Q: What is the target?

A: It is an XRE family transcriptional regulator from Eubacteriales, possibly just one domain of the protein. The binder is a nanobody of 113 residues.

Q: The target sequence is: MKKAKSTGELTNAIIQTTDIKGYISDNDKEFIHKPFHTILMDIIVEKDLDNKDVIEKSSLNRVYFYHLLSGKRKPSRNKVIQLAFGLGLDLDETQQLLKISRMKELYSKLKRDAIIIYAISNKMSLVEAEILLEEEDAEIICT

The starting nanobody is: EVQLVESGGGVVQPGGSLRLSCVASRIFSDYSLMAWYRQTPGNQRDWLATIDDDGDTSYADSVKGRFTVSRDNAKNTVYLQMNSLRPEDTALYYCRDWMDSYWGQGTLVTVSS

Modelled complex:
């Protein structure tokens, strides 16, 4: 089995192919197939997380959280960031969750995002990250 | 105390059908979210299907079109109708209550000629 390809490698292969149907068939596993709610369920089961703890640490409404699990709701970018804290994700996992959710990744040249990157990388709570954001006059996550 | 009891497993030939049941021992609150999983030895449990309190369903790609989840709230029961069964569907089947984070004991399905 091949190592996972970078986005740049995939883009270059797409640009160069003369057989798009062959490319699609050969690279099926590289495409995003799972809806967000199944990814969320997979993380909770894989990490053996307690739903109550996730809700508390993410500061999400309980009903809203279960609508995310059922697929009735799709999260905003801020909600995905709240989930990153609630699920105890590291930076790589957080960036992947944002990508899969079709959200802009955290970008270190944006002050707000830099603070969030710092908070996640240093295993700060969502509450601690909010305090840091307010101190730096950046938009808070929970609105 | 909440318990989930799966039943309806058994031995069936390829192409056959089975209907699994999951009965809850107590009435659940609003926002019930019930799911079916299956597990083969040495592997993690695989998600198959979910049904919420409104009856809305979702399915894993591997079972779409063959499996149907349904519920009867009056009986506190969730069902999994499995059609066009294949040998690779052989597994221990579990239901899960996401509200209370409980698993059932499982019911064994064997698909073999």
């Amino acid at each position: 089995m091949k190592k996972a390809k970078s986005t740049g490698e995939l883009t270059n292969a797409i640009i160069q192919t003369t057989d798009i149907k062959g490319y699609i068939s050969d690279n099926d596993k590289e495409f995003i197939h799972k809806p967000f709610h199944t990814i969320l369920m997979d993380i909770i089961v894989e990490k053996d997380l307690d739903n109550k703890d996730v809700i508390e640490k993410s500061s999400l409404n309980r009903v809203y959280f279960y609508h995310l699990l059922s697929g009735k709701r799709k999260p905003s970018r801020n909600k995905v960031i709240q989930l990153a804290f609630g699920l105890g994700l590291d930076l790589d996992e957080t960036q992947q969750l944002l990508k899969i959710s079709r959200m802009k990744e955290l970008y270190s040249k944006l002050k707000r995002d830099a603070i969030i990157i710092y908070a996640i990388s240093n295993k700060m709570s969502l509450v601690e990250a909010e305090i840091l954001l307010e101190e730096e006059d950046a938009e808070i996550i929970c609105t | 105390e909440v318990q989930l009891v799966e039943s309806g497993g058994g031995v069936v030939q390829p192409g056959g059908s089975l209907r699994l049941s999951c009965v809850a021992s107590r009435i659940f609150s609003d926002y019930s979210l019930m799911a079916w999983y299956r597990q083969t030895p040495g592997n993690q449990r695989d998600w198959l299907a979910t049904i919420d309190d409104d009856g809305d369903t979702s399915y894993a790609d591997s079972v779409k079109g063959r499996f149907t989840v349904s519920r009867d709230n009056a009986k506190n029961t969730v069902y999994l109708q499995m059609n066009s069964l294949r040998p690779e569907d052989t597994a221990l089947y579990y239901c899960r209550d996401w509200m209370d984070s409980y698993w059932g004991q499982g019911t064994l399905v064997t698909v073999s000629s």

Where do they meet?

A: The site is mostly helical, including target H37, T38, M41, I44, V45, N51, R62, V63, Y66, L69 and S70, with L49, D50 and K72 in loops. Numbering runs sequentially along each chain, without an antibody scheme. All structures and outcomes here are computed, and none has experimental support.

At the start, binder W98 lies against target M41, I44, V45 and L69, and its backbone hydrogen-bonds to N51. Binder W47 covers target H37, T38 and M41, while binder D52 and D54 form salt bridges with target K72.

Q: What happens with L to Q at position 33, in CDR1?

A: Binder L33 rests against target L69 and S70. The mutation is predicted to impair binding. No reliable pose emerges, so new contacts are unknown, but a polar amide may be a poor neighbour for the target's leucine.

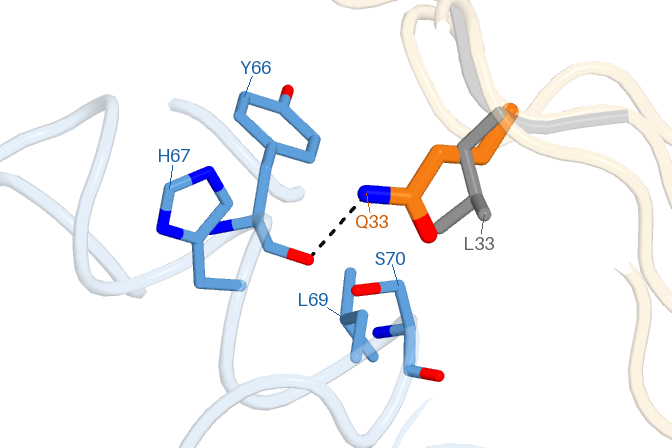
L to Q at position 33 is shown near target L69 and S70, with the old side chain gray, the new one orange and target residues blue. These views use one predicted model apiece and draw its polar contacts as dashes; the discussion ignores those that don't recur across predictions.

Q: And Y to M at position 31 with L to I at position 33?

A: Binder Y31 touches target V63, and L33 meets target L69 and S70. This candidate is inferior by the score, and its placement is uncertain. Both replacements are hydrophobic, so shape may matter, though neither can be blamed alone.

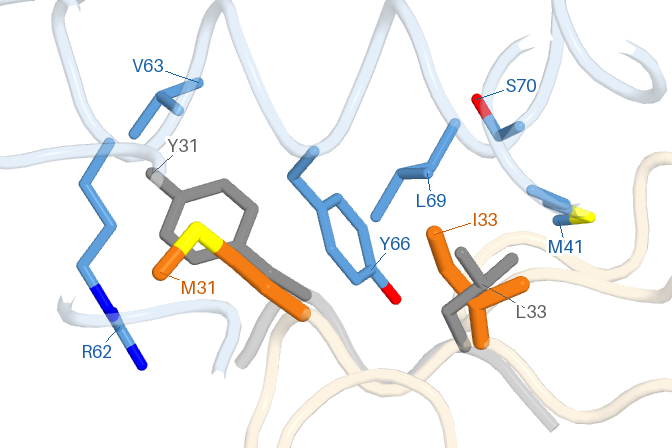
Y to M at position 31 and L to I at position 33 appear with target V63, L69 and S70.

Q: What about D to T at position 54 with S to I at position 101?

A: Binder D54, in CDR2, pairs with target K72, while S101, in CDR3, only grazes target N51. Predicted affinity falls, and the complex is not modelled with confidence. Losing the charge or placing a greasy group beside N51 could each contribute.

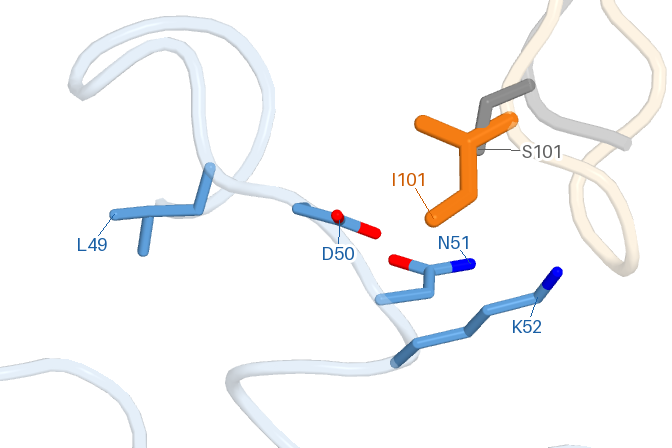
S to I at position 101 is drawn near target L49, D50 and N51.

Q: How does M to R at position 99 fare with S to H at position 101?

A: Binder M99, in CDR3, lies against target R62 and Y66, and S101 brushes target N51. The score is about level, so the starting design remains the running best. R99 just reaches target Y66, and H101 skims target D48, L49 and D50. Neither seems to gain a firm hold.

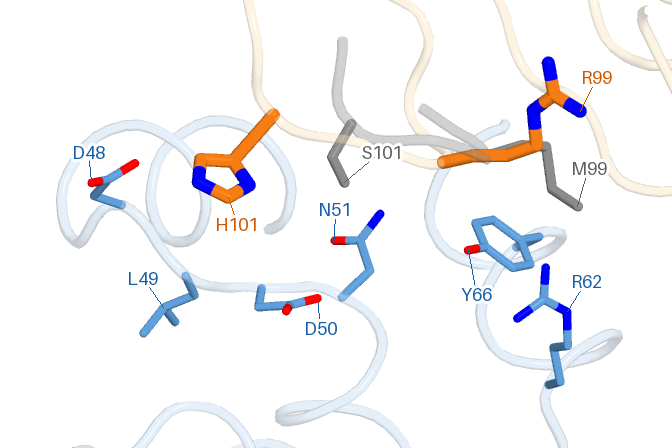
M to R at position 99 and S to H at position 101 are shown with target D48, L49, D50, R62 and Y66.

Q: Suppose the mutations are D to F at position 54 and S to V at position 101?

A: Again, the old residues provide a salt bridge to target K72 and a faint contact with target N51. The pair is predicted to impair binding. There is no dependable pose to inspect. Phenylalanine cannot form that salt bridge, but its effect cannot be separated from the valine's.

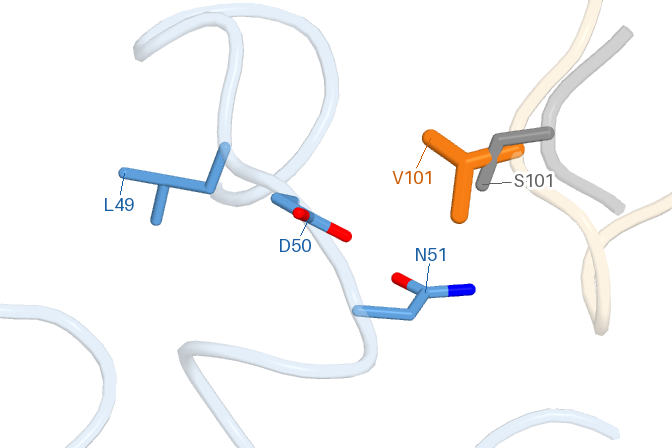
S to V at position 101 appears beside target L49, D50 and N51.

Q: What does S to Q at position 101 do alone?

A: The serine is only just within reach of target N51. Predicted affinity rises, and this candidate becomes the running best. Binder Q101 hydrogen-bonds to the backbone of target L49 and N51 and to the N51 side chain, and nestles against D50 and N51. Glutamine probably suits this spot because its longer arm carries an amide that both donates and accepts hydrogen bonds.

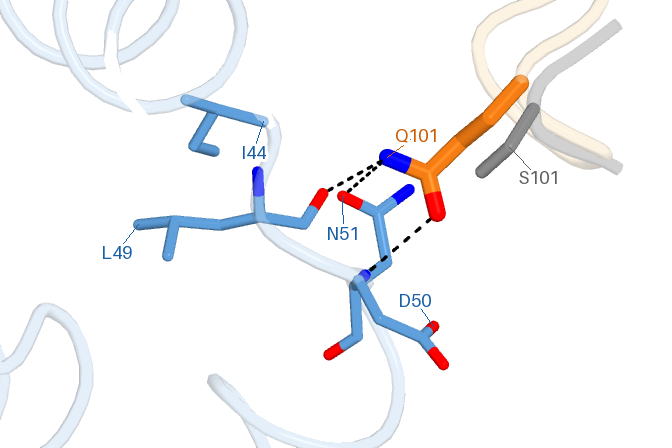
S to Q at position 101 is shown with target L49, D50 and N51.

Q: With Q101 kept, what about Y to L at position 31 and S to N at position 58?

A: Binder Y31 sits on target V63, while S58, in CDR2, has only marginal contact with target H37 and S70. The candidate is superior by the score, and both mutations enter the running best. L31 still meets target V63, and N58 leans on target H37 and hydrogen-bonds to the S70 backbone. That added bond is a plausible benefit, though the leucine may also help.

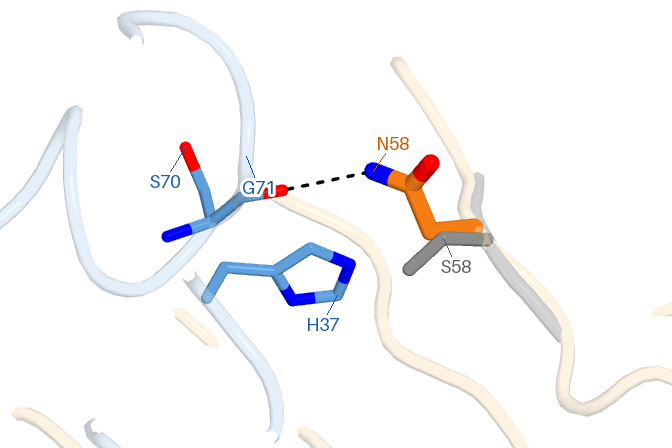
S to N at position 58 is drawn with target H37, S70 and G71.

Q: How about Q to D at position 101?

A: Binder Q101 bonds to target L49 and N51 and rests against D50. Predicted affinity falls sharply. The aspartate still hydrogen-bonds to target N51, but loses L49 and brings a negative charge close to target D50. Repulsion likely compounds the lost bond.

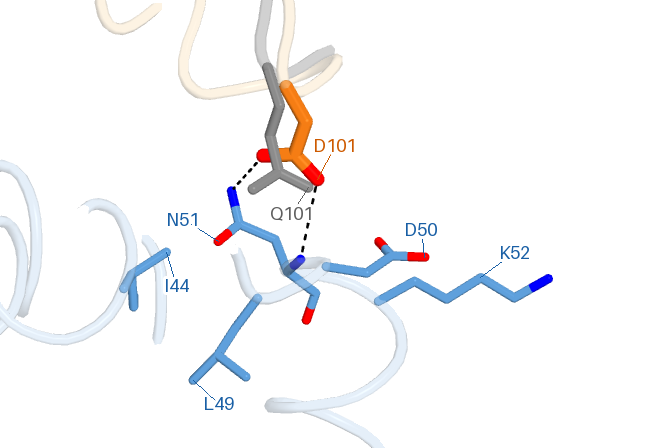
Q to D at position 101 appears with target L49, D50 and N51.

Q: And D to T at position 56, in CDR2?

A: In the running best, binder D56 makes only glancing contact with target K72. The score is essentially unchanged, and the mutation is not kept. T56 has no persistent target contact, which suggests this aspartate contributes little.

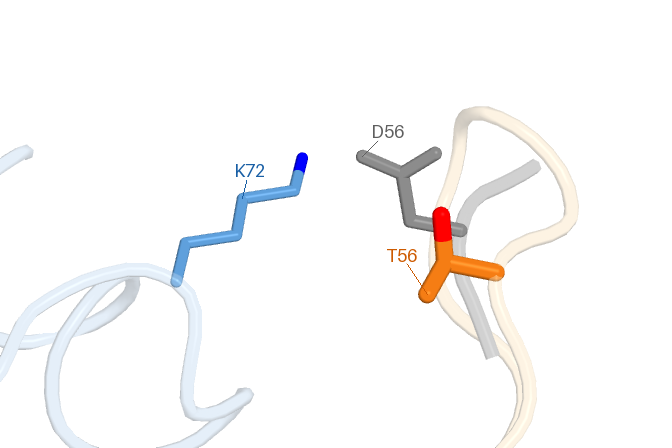
D to T at position 56 is shown near target K72.

Q: What follows from Q to V at position 101?

A: The glutamine holds target L49 and N51 through hydrogen bonds. Its replacement is predicted to impair binding severely. V101 merely touches target N51, and although binder D54 gains packing against target K72, that seems poor compensation. Valine's side chain cannot hydrogen-bond.

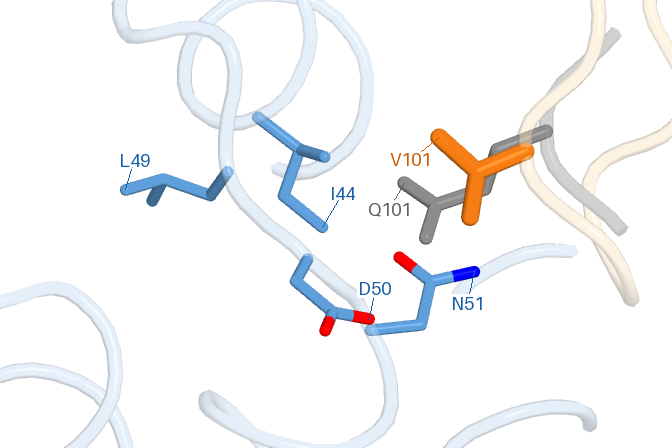
Q to V at position 101 is drawn beside target L49, D50 and N51.

Q: What of L to T at position 31 with N to D at position 58?

A: Binder L31 contacts target V63, and N58 engages target H37 and the S70 backbone. This combination is inferior by the score. T31 loses steady contact, while D58 hydrogen-bonds to target H37 but gives up S70. Either loss could be responsible.

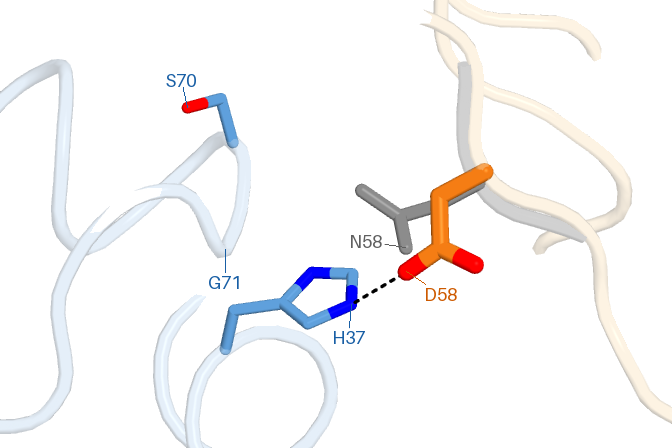
N to D at position 58 appears with target H37, S70 and G71.

Q: What happens with Q to S at position 101?

A: This exchanges the amide bonded to target L49 and N51 for the original serine. Predicted affinity falls. S101 scarcely reaches target D50 and N51, though binder M99 gains a backbone hydrogen bond to target Y66. Serine is polar but apparently too short.

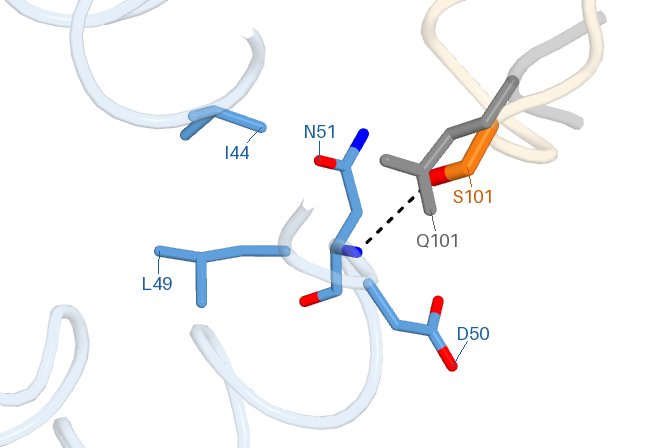
Q to S at position 101 is shown with target L49, D50 and N51.

Q: And Q to H at position 101?

A: Binder Q101 spans target L49, D50 and N51. The histidine candidate is far inferior by the score. H101 lies against target D50 without the glutamine's hydrogen bonds, perhaps because a rigid ring cannot align its polar atoms the same way.

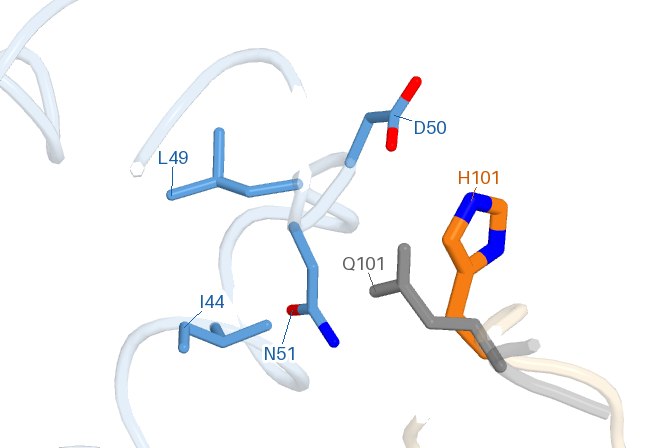
Q to H at position 101 is drawn near target L49, D50 and N51.

Q: What about D to Y at position 56 with Q to Y at position 101?

A: Binder D56 brushes target K72, and Q101 bonds to target L49 and N51. Predicted affinity falls steeply. Y56 settles against target G71 and K72, while Y101 hydrogen-bonds to target D50 and touches D50 and N51. Given the single mutations at 101, losing the glutamine's bonds is the likelier cause, though Y56 is never tested alone.

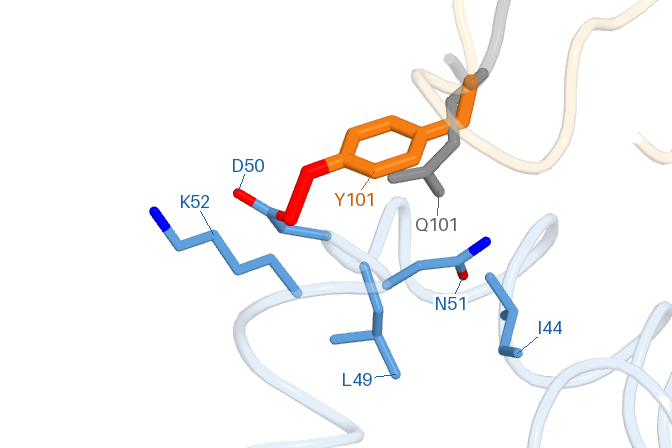
Q to Y at position 101 appears with target L49, D50 and N51.

Q: How do T to H at position 50 and R to Y at position 96 fare?

A: Binder T50, in CDR2, rests on target M41, and R96, in CDR3, grazes target V45. Predicted affinity holds about steady, and neither mutation is carried forward. H50 keeps target M41 and adds packing and a hydrogen bond to the backbone at target S70, while Y96 makes no lasting contact. The contacts do not explain why that extra bond brings no net gain.

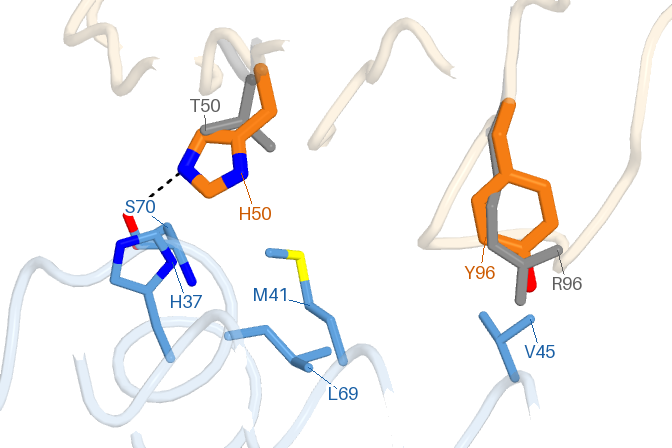
T to H at position 50 and R to Y at position 96 are shown with target M41, V45 and S70.

Q: And L to I at position 31 with M to W at position 99?

A: Binder L31 meets target V63, and M99 now leans on target Y66. The pair is predicted to impair binding. W99 contacts target R62 and Y66 and makes a backbone hydrogen bond to Y66, but I31 loses steady contact. Like threonine, isoleucine branches near the backbone and may fit poorly at 31, although the tryptophan could also carry a cost.

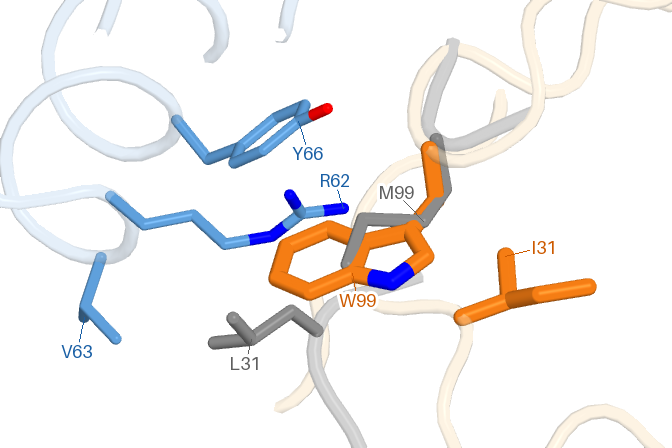
L to I at position 31 and M to W at position 99 are drawn with target R62, V63 and Y66.

Q: What about T to D at position 50 with M to V at position 99?

A: Binder T50 touches target M41, and M99 touches target Y66. This candidate is superior by the score and becomes the running best. Binder D50 hydrogen-bonds to target H37 and V99 retains target Y66, while binder W47 loses contact with target M41. The new polar bond may help, but neither mutation is isolated.

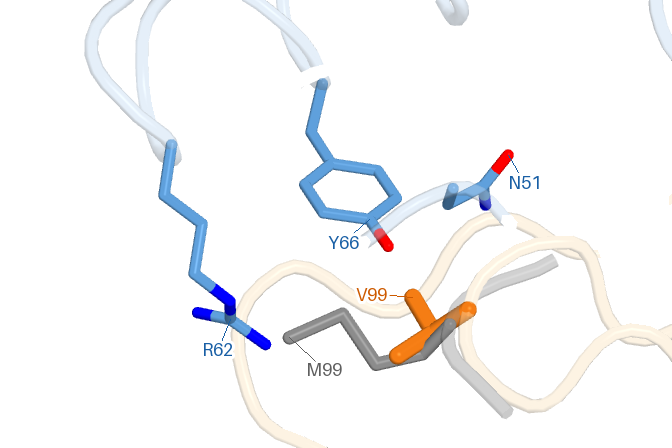
M to V at position 99 appears with target N51, R62 and Y66.

Q: Which design is best overall?

A: That last candidate, which is far superior to the start by the score and has a confidently modelled interface. It carries binder L31, D50, N58, V99 and Q101.

Its sequence is: EVQLVESGGGVVQPGGSLRLSCVASRIFSDLSLMAWYRQTPGNQRDWLADIDDDGDTNYADSVKGRFTVSRDNAKNTVYLQMNSLRPEDTALYYCRDWVDQYWGQGTLVTVSS

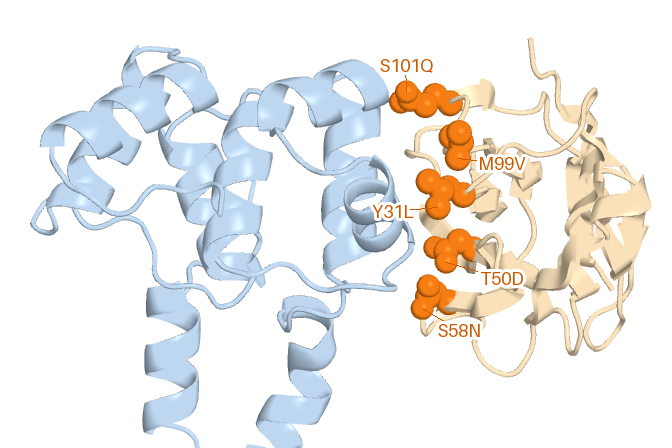
The final complex shows the target in pale blue and the binder in pale orange, with side chains that differ from the start as orange spheres.

Q: What does this target want from a binder?

A: The predictions favor a hydrophobic centre surrounded by well-placed polar groups. Binder W98 and L33 cover the patch around target M41 and L69, W47 meets target H37 and T38, and W103 meets target V45. The tryptophans are never varied, so their importance is inferred from contacts. Leucine at 31 reaches target V63 and Y66, and valine at 99 suffices against Y66.

The clearest preference is glutamine at binder position 101, bonding to target L49 and N51. Binder N58 bonds to the target S70 backbone and binder D50 to target H37, though each arrives with another mutation. Acidic binder residues face the target's positive charges: D52 and D54 at K72, and D30 at R62.

The predictions disfavor replacing Q101 with short, hydrophobic or aromatic side chains, or with an acid beside target D50. They also argue against glutamine at 33 and, less certainly because the mutations are paired, against threonine or isoleucine at 31 and removing the charge at 54.